Reshaping a minibinder against ribosomal protein uL18

The target is large ribosomal subunit protein uL18, and the binder is a 75-residue minibinder. No binder here was made or assayed: all structures and outcomes are computed.

Target sequence: MSIGKNVARLRRAKSTRVHIRKLGVPRLSVLRTGRHLYAQIFTADGSKVIAAANTLQSQVKDGLKNGKNSLAATKVGKLIAERAKAVGVDRIAFDRSGYLYHGRIKILADAARDAGLKF

Starting binder: MKRLLKSGLVEVFLQRGYLTFVYKNGVMVIVPFNGDEKEAVVYPEQPDSFDDIFDSEEEREEFLRLLREERRKYQ

Computed backbone of the complex, before any changes:
Amino acid sequence: MSIGKNVARLRRAKSTRVHIRKLGVPRLSVLRTGRHLYAQIFTADGSKVIAAANTLQSQVKDGLKNGKNSLAATKVGKLIAERAKAVGVDRIAFDRSGYLYHGRIKILADAARDAGLKF
Amino acid sequence: MKRLLKSGLVEVFLQRGYLTFVYKNGVMVIVPFNGDEKEAVVYPEQPDSFDDIFDSEEEREEFLRLLREERRKYQ
Repeated sequence: MSIGKNVARLRRAKSTRVHIRKLGVPRLSVLRTGRHLYAQIFTADGSKVIAAANTLQSQVKDGLKNGKNSLAATKVGKLIAERAKAVGVDRIAFDRSGYLYHGRIKILADAARDAGLKF
Repeated sequence: MKRLLKSGLVEVFLQRGYLTFVYKNGVMVIVPFNGDEKEAVVYPEQPDSFDDIFDSEEEREEFLRLLREERRKYQ
């Protein structure tokens, strides 16, 4: 994100009043690597990290070989939801970040919903 | 928490204006890309201060060196 963003940002702010309702909630963003799954929740304006979780954390690693399987994705989904609720957040927008909604991404999202996140 | 970062760096990625450093024990140090690294957020457990992340000055200096390198990649 480079210089000149101030002018472009102000221009976008004029046109985004309708989008404020859509962007009025925190975003759950995910990153999948060959080995691990990472989740982060950012405030709607992106100015703060609300919560984060990954498959390397001991709350997820309970005998699993790596962070790729569906059980690990379920645990990350539950954990990110618990951490979000601990700071008073239960409504988010799920940001697939270019991933298809299937496999471990879907499992994470479903587990987060089951644990109480609304999206 | 002893040796918070010495378990080995596994992943570094940029997402929504934050650089996230992930260590083998699952610790995440999340640093604003264009901000003060003293505002870093640490998961699963936040230390009292940025300096408390590190067990030694050498570890701190190495982290800051890595941070500068990662910031350079995206500029």

The starting design lays four strands against a site made largely of target strands. The binder's first two strands cover target Leu31, Tyr38, Gln40 and Phe42, while its third and fourth meet the stretch from target Val49 to Asn54. Each trial mutates the parent sequence, meaning the best design so far, and is compared with it.

Trial 1. Binder Phe13, in the first strand, rests on target Leu31, Tyr38 and Gln40. What does Phe13 to Leu do? Prediction: The variant is inferior by the score and is dropped. The model cannot place it reliably, perhaps because leucine fills this patch less fully than a ring.

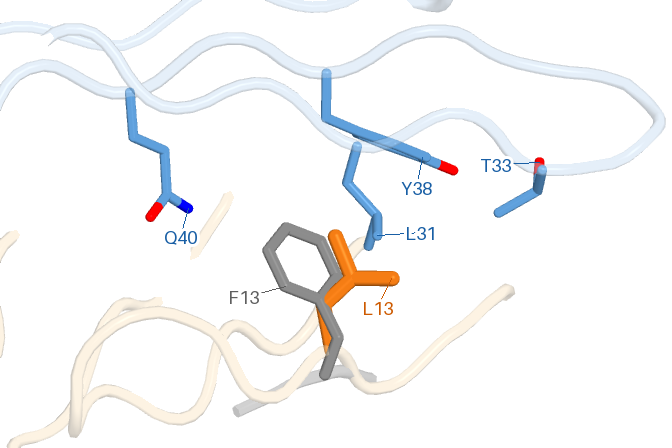
Phe13 to Leu beside target Leu31, Tyr38 and Gln40, with the old side chain gray, the new one orange and target residues blue. Throughout, dashed lines are the polar contacts of just the one model drawn; some don't hold up in repeat predictions, and the text doesn't count them.

Trial 2. Binder Tyr18, in the second strand, touches target Phe42, Lys48 and Val49 and hydrogen-bonds to the backbone of Ser47 and Lys48. How does Tyr18 to Phe fare? Prediction: It outperforms in silico and becomes the parent sequence. The ring contacts all four residues without those bonds, suggesting that packing matters more than the hydroxyl. Binder Arg16 also gains a salt bridge to target Asp95.

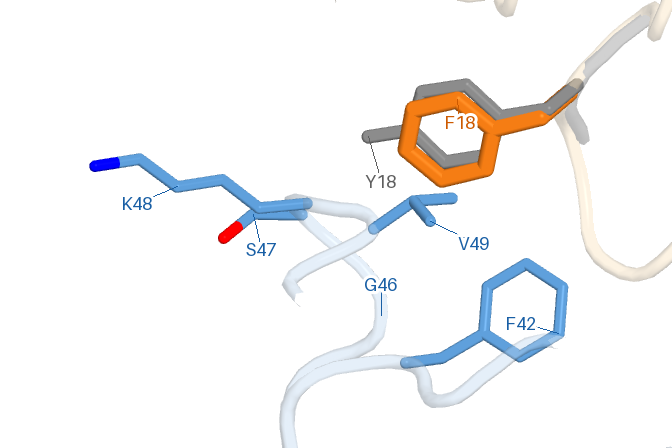
Tyr18 to Phe near target Phe42 and Ser47 to Val49.

Trial 3. Binder loop residue Arg16 meets target Arg27, Ser29, Phe42 and Asp95, and binder Phe18 covers target Phe42 and Ser47 to Val49. What follows from Arg16 to His with Phe18 to Pro? Prediction: The modelled interface deteriorates sharply, and both are discarded. Histidine trades the salt bridge for a hydrogen bond, while proline touches only target Phe42 and may distort its strand. Either could be responsible.

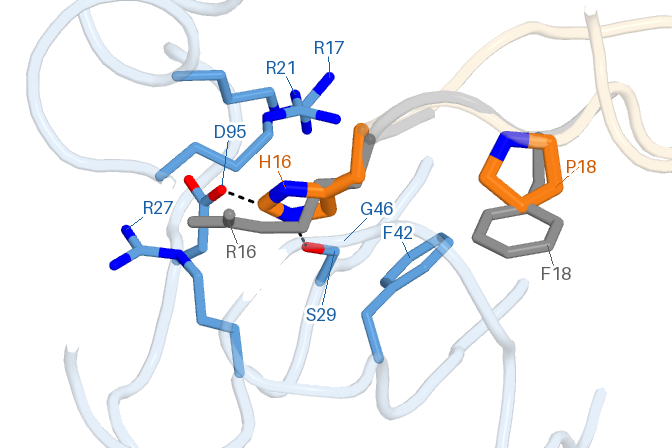
Arg16 to His and Phe18 to Pro near target Phe42 and Asp95, with the old binder laid onto the new pose.

Trial 4. Binder Gln15, in the first strand, touches target Ser29 and Phe42 and hydrogen-bonds to the Val30 backbone. What about Gln15 to Phe? Prediction: The score is about level, so the parent sequence stays. The ring adds packing on target Val30, Leu31 and Ser97, possibly offsetting the lost bond.

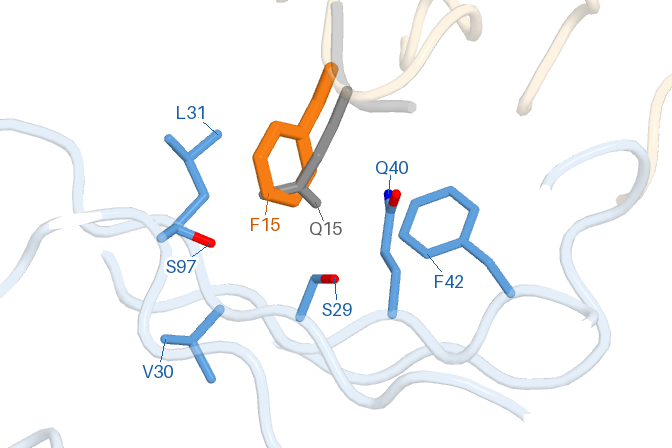
Gln15 to Phe near target Ser29, Val30, Leu31 and Ser97.

Trial 5. At the same position, what does Gln15 to Leu do? Prediction: The modelled interface holds steady, and the mutation is not kept. Leucine touches only target Phe42, so glutamine's backbone bond seems dispensable.

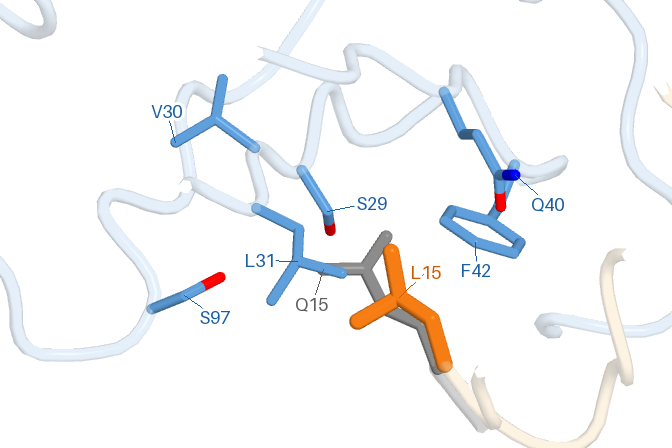
Gln15 to Leu near target Ser29 and Phe42.

Trial 6. Binder Tyr43, in the fourth strand, lies on target Ala51 and Ala52 and hydrogen-bonds to the backbone of Ile50 and Ala51. How does Tyr43 to Ala fare? Prediction: It is far less likely to bind, by the model, and is dropped. No dependable pose emerges, possibly because alanine's side chain cannot form hydrogen bonds.

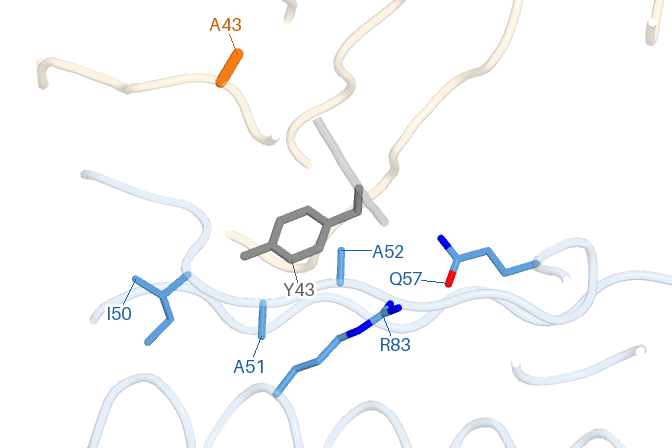
Tyr43 to Ala near target Ile50 to Ala52, with the variant laid onto the earlier pose.

Trial 7. Binder Phe18 spans target Phe42, Ser47, Lys48 and Val49. What comes of Phe18 to Leu? Prediction: Leucine underperforms in silico, so phenylalanine stays. Only the target Phe42 and Lys48 contacts survive, suggesting that this surface needs a broad ring as well as nonpolar character.

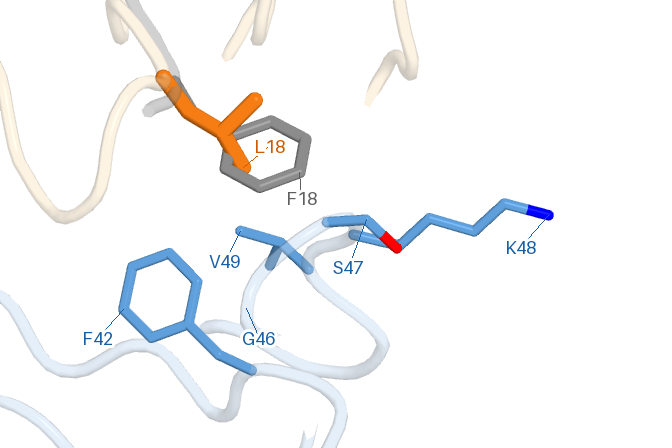
Phe18 to Leu near target Phe42, Lys48 and Val49.

Trial 8. Binder Glu11, in the first strand, touches target Thr33 and hydrogen-bonds to Tyr38. What does Glu11 to Gln do? Prediction: The two are comparable by the score, and glutamate stays. Glutamine merely rests on target Tyr38, so neither the charge nor the bond appears essential.

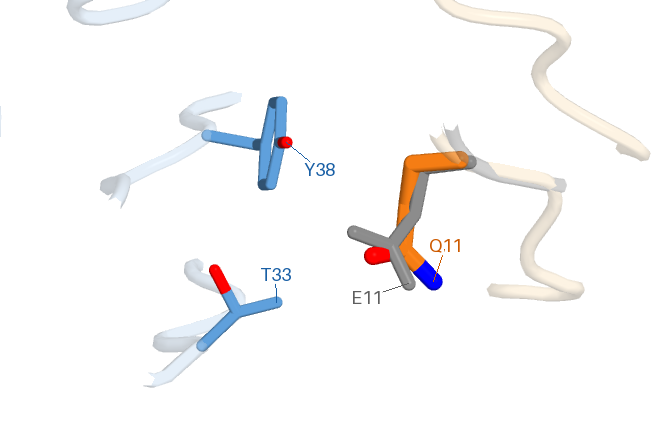
Glu11 to Gln beside target Thr33 and Tyr38.

Trial 9. Binder Tyr43 lies along target Ile50 to Ala52, bonding to the backbone. What follows from Tyr43 to Ser? Prediction: The modelled interface improves, giving a new parent sequence. Serine hydrogen-bonds to target Gln57, Arg83 and the Ala52 backbone, and binder Val41 now reaches target Val49. Given alanine's result, a well-placed hydroxyl probably counts for more than bulk.

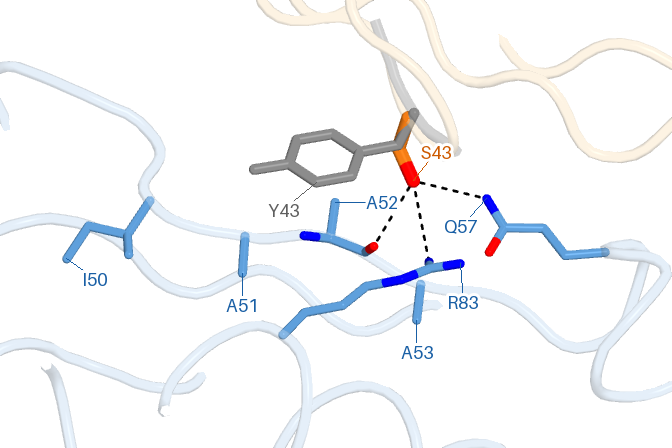
Tyr43 to Ser among target Ala52, Gln57 and Arg83.

Trial 10. Binder Arg16 touches target Phe42 and the like-charged Arg27, and forms a salt bridge with Asp95. How does Arg16 to Lys fare? Prediction: It is about as likely to bind, by the model, and is not adopted. Lysine keeps the salt bridge and the Phe42 contact, so either positive side chain seems to serve.

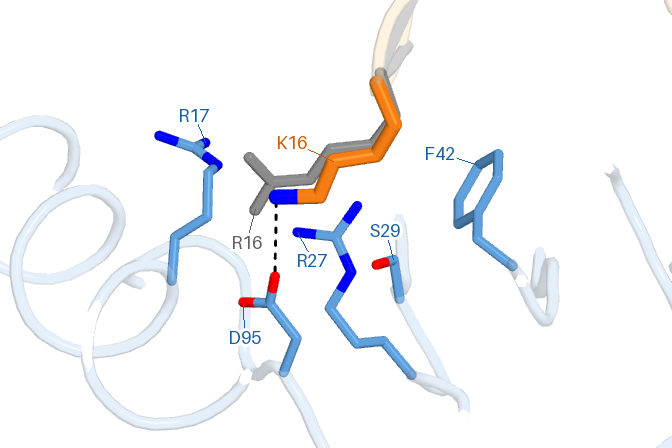
Arg16 to Lys near target Arg27, Phe42 and Asp95.

Trial 11. Binder Glu11 meets target Thr33 and Tyr38, while binder Phe18 covers the patch around target Phe42. What do Glu11 to Ala and Phe18 to Ser do together? Prediction: The pair is inferior by the score and is set aside. Both short side chains only graze the target. Lost packing is a plausible cause, but the two effects cannot be separated.

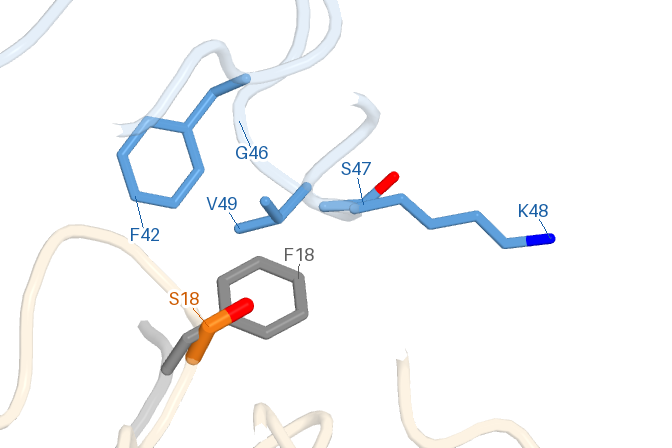
Phe18 to Ser near target Phe42 and Val49.

Trial 12. With binder Glu11 against target Thr33 and Tyr38, what about Glu11 to Asp? Prediction: Performance in silico is essentially unchanged, and glutamate remains. Aspartate hydrogen-bonds to both residues, so a shorter acid apparently suits these hydroxyls too.

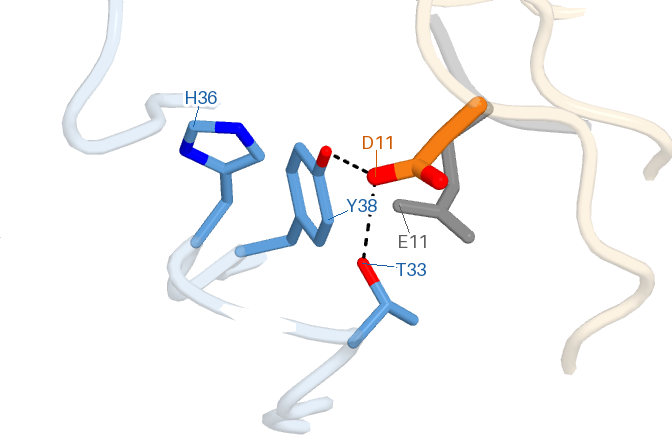
Glu11 to Asp beside target Thr33 and Tyr38.

Trial 13. Binder Gln15 bonds to the target Val30 backbone, and both it and binder Phe18 touch target Phe42. What comes of Gln15 to His with Phe18 to Gln? Prediction: The modelled interface deteriorates, and neither is kept. Histidine bonds to target Ser29 and the new glutamine to the Ser47 backbone, but the Lys48 contact disappears. Earlier single mutations point to the lost ring, though this pair cannot confirm it.

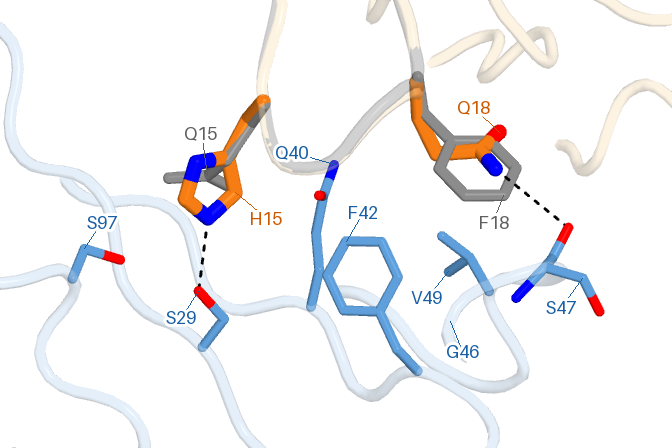
Gln15 to His and Phe18 to Gln near target Ser29, Phe42 and Ser47, with the old binder laid onto the new pose.

Trial 14. Binder Pro44, in the loop after the fourth strand, rests on target Gln57. What does Pro44 to Lys do? Prediction: It underperforms by a wide margin in silico and is discarded. Lysine lies against target Arg83, and binder Ser43 loses its bond to that arginine. Charge repulsion and a looser loop may both contribute.

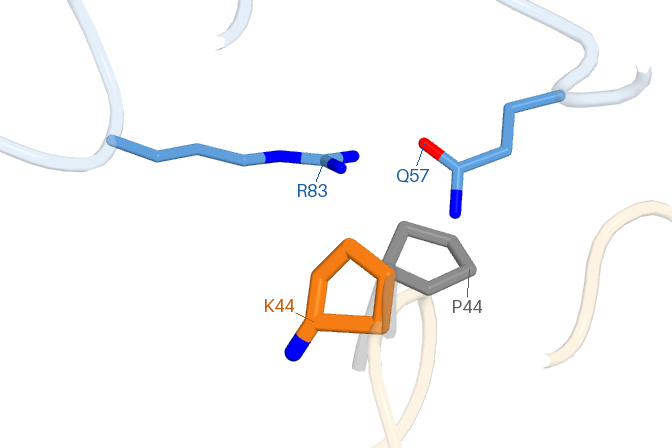
Pro44 to Lys near target Gln57 and Arg83.

Trial 15. Binder Met28, in the third strand, covers target Ala52 to Asn54, and binder Pro44 meets target Gln57. How do Met28 to Gln and Pro44 to Ser fare? Prediction: The variant is less likely to bind, by the model, so both are dropped. Glutamine keeps only target Asn54, serine makes scant contact, and binder Ser43 again loses target Arg83. New bonds from binder Glu45 to target Ser58 apparently do not compensate, and neither mutation can be singled out.

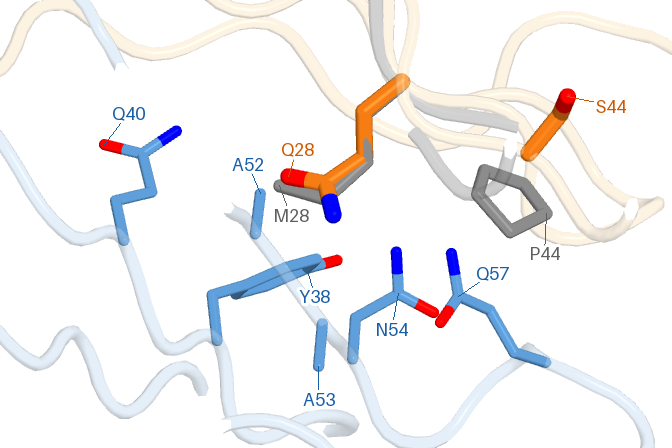
Met28 to Gln and Pro44 to Ser near target Ala52, Asn54 and Gln57, with the old binder laid onto the new pose.

Trial 16. Binder Gly26, in the third strand, hydrogen-bonds through its backbone to target Asn54 and Gln57. What follows from Gly26 to Asn? Prediction: Asparagine is far inferior by the score, and glycine stays. The binding pose becomes uncertain; a side chain may crowd this close approach or strain the backbone.

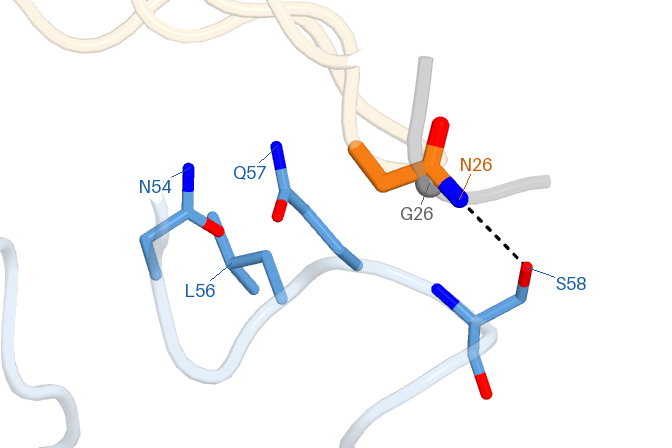
Gly26 to Asn near target Asn54 and Gln57.

Trial 17. Binder Gln15 still meets target Ser29, Val30 and Phe42. What does Gln15 to Leu do now that the parent sequence carries Ser43? Prediction: The score again changes little, and the mutation is left out. Leucine rests on target Ser29 and Phe42, further suggesting a tolerant position.

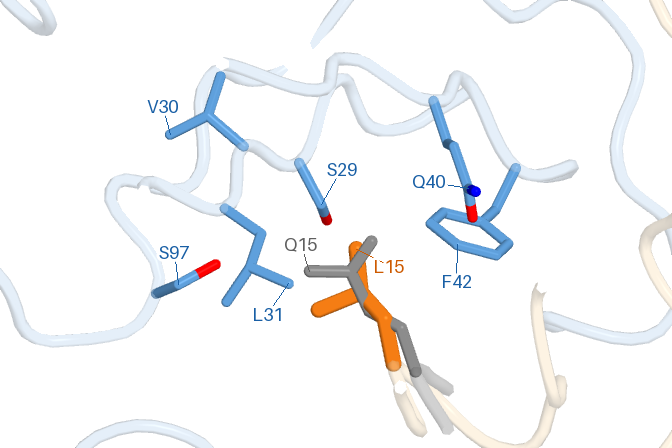
Gln15 to Leu beside target Ser29, Val30 and Phe42.

Trial 18. Binder Gln15 has those same contacts, and binder Val41, in the fourth strand, touches target Val49. What comes of Gln15 to Phe with Val41 to Phe? Prediction: The pair is superior by the score, and both are kept. Binder Phe15 covers target Ser29 to Leu31 and Ser97, while binder Phe41 spans target Val49 to Ala51. Broader packing probably helps. Phe15 alone was neutral in an earlier parent sequence, which hints at Phe41, but that mutation was never tried alone.

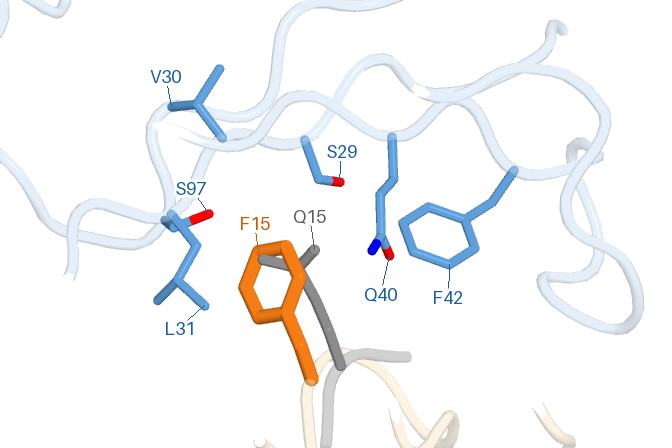
Gln15 to Phe against target Ser29, Val30, Leu31 and Ser97.

The best design overall combines Gln15 to Phe, Tyr18 to Phe, Val41 to Phe and Tyr43 to Ser. It far outperforms the starting design in silico, and its interface is predicted with confidence.

Final binder: MKRLLKSGLVEVFLFRGFLTFVYKNGVMVIVPFNGDEKEAFVSPEQPDSFDDIFDSEEEREEFLRLLREERRKYQ

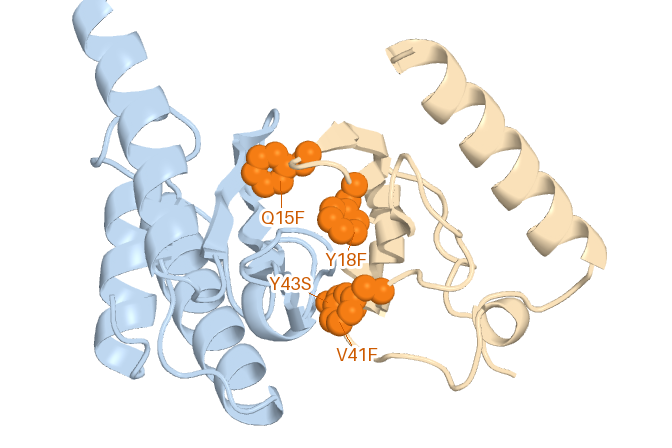
The final complex, with the target pale blue, the binder pale orange and side chains that differ from the start as orange spheres.

The predictions favor aromatic rings across this target's strands and adjoining loop: binder Phe13 on target Leu31 and Tyr38, and binder Phe18 on target Phe42 and Ser47 to Val49. Binder Phe41 along target Val49 to Ala51 is supported only in combination with Phe15. Near target Asn54, Gln57 and Arg83, they favor glycine at binder position 26, serine's small hydroxyl side chain at 43 and proline at 44.

Elsewhere the model allows more freedom. Binder position 11 accepts glutamate, aspartate or glutamine, 15 accepts glutamine, leucine or phenylalanine, and 16 takes arginine or lysine opposite target Asp95. Nonpolar Met28 is worth retaining, though it was never varied alone. The predictions argue against shrinking the rings at binder positions 13 and 18, alanine at 43, asparagine at 26 and lysine at 44 beside target Arg83.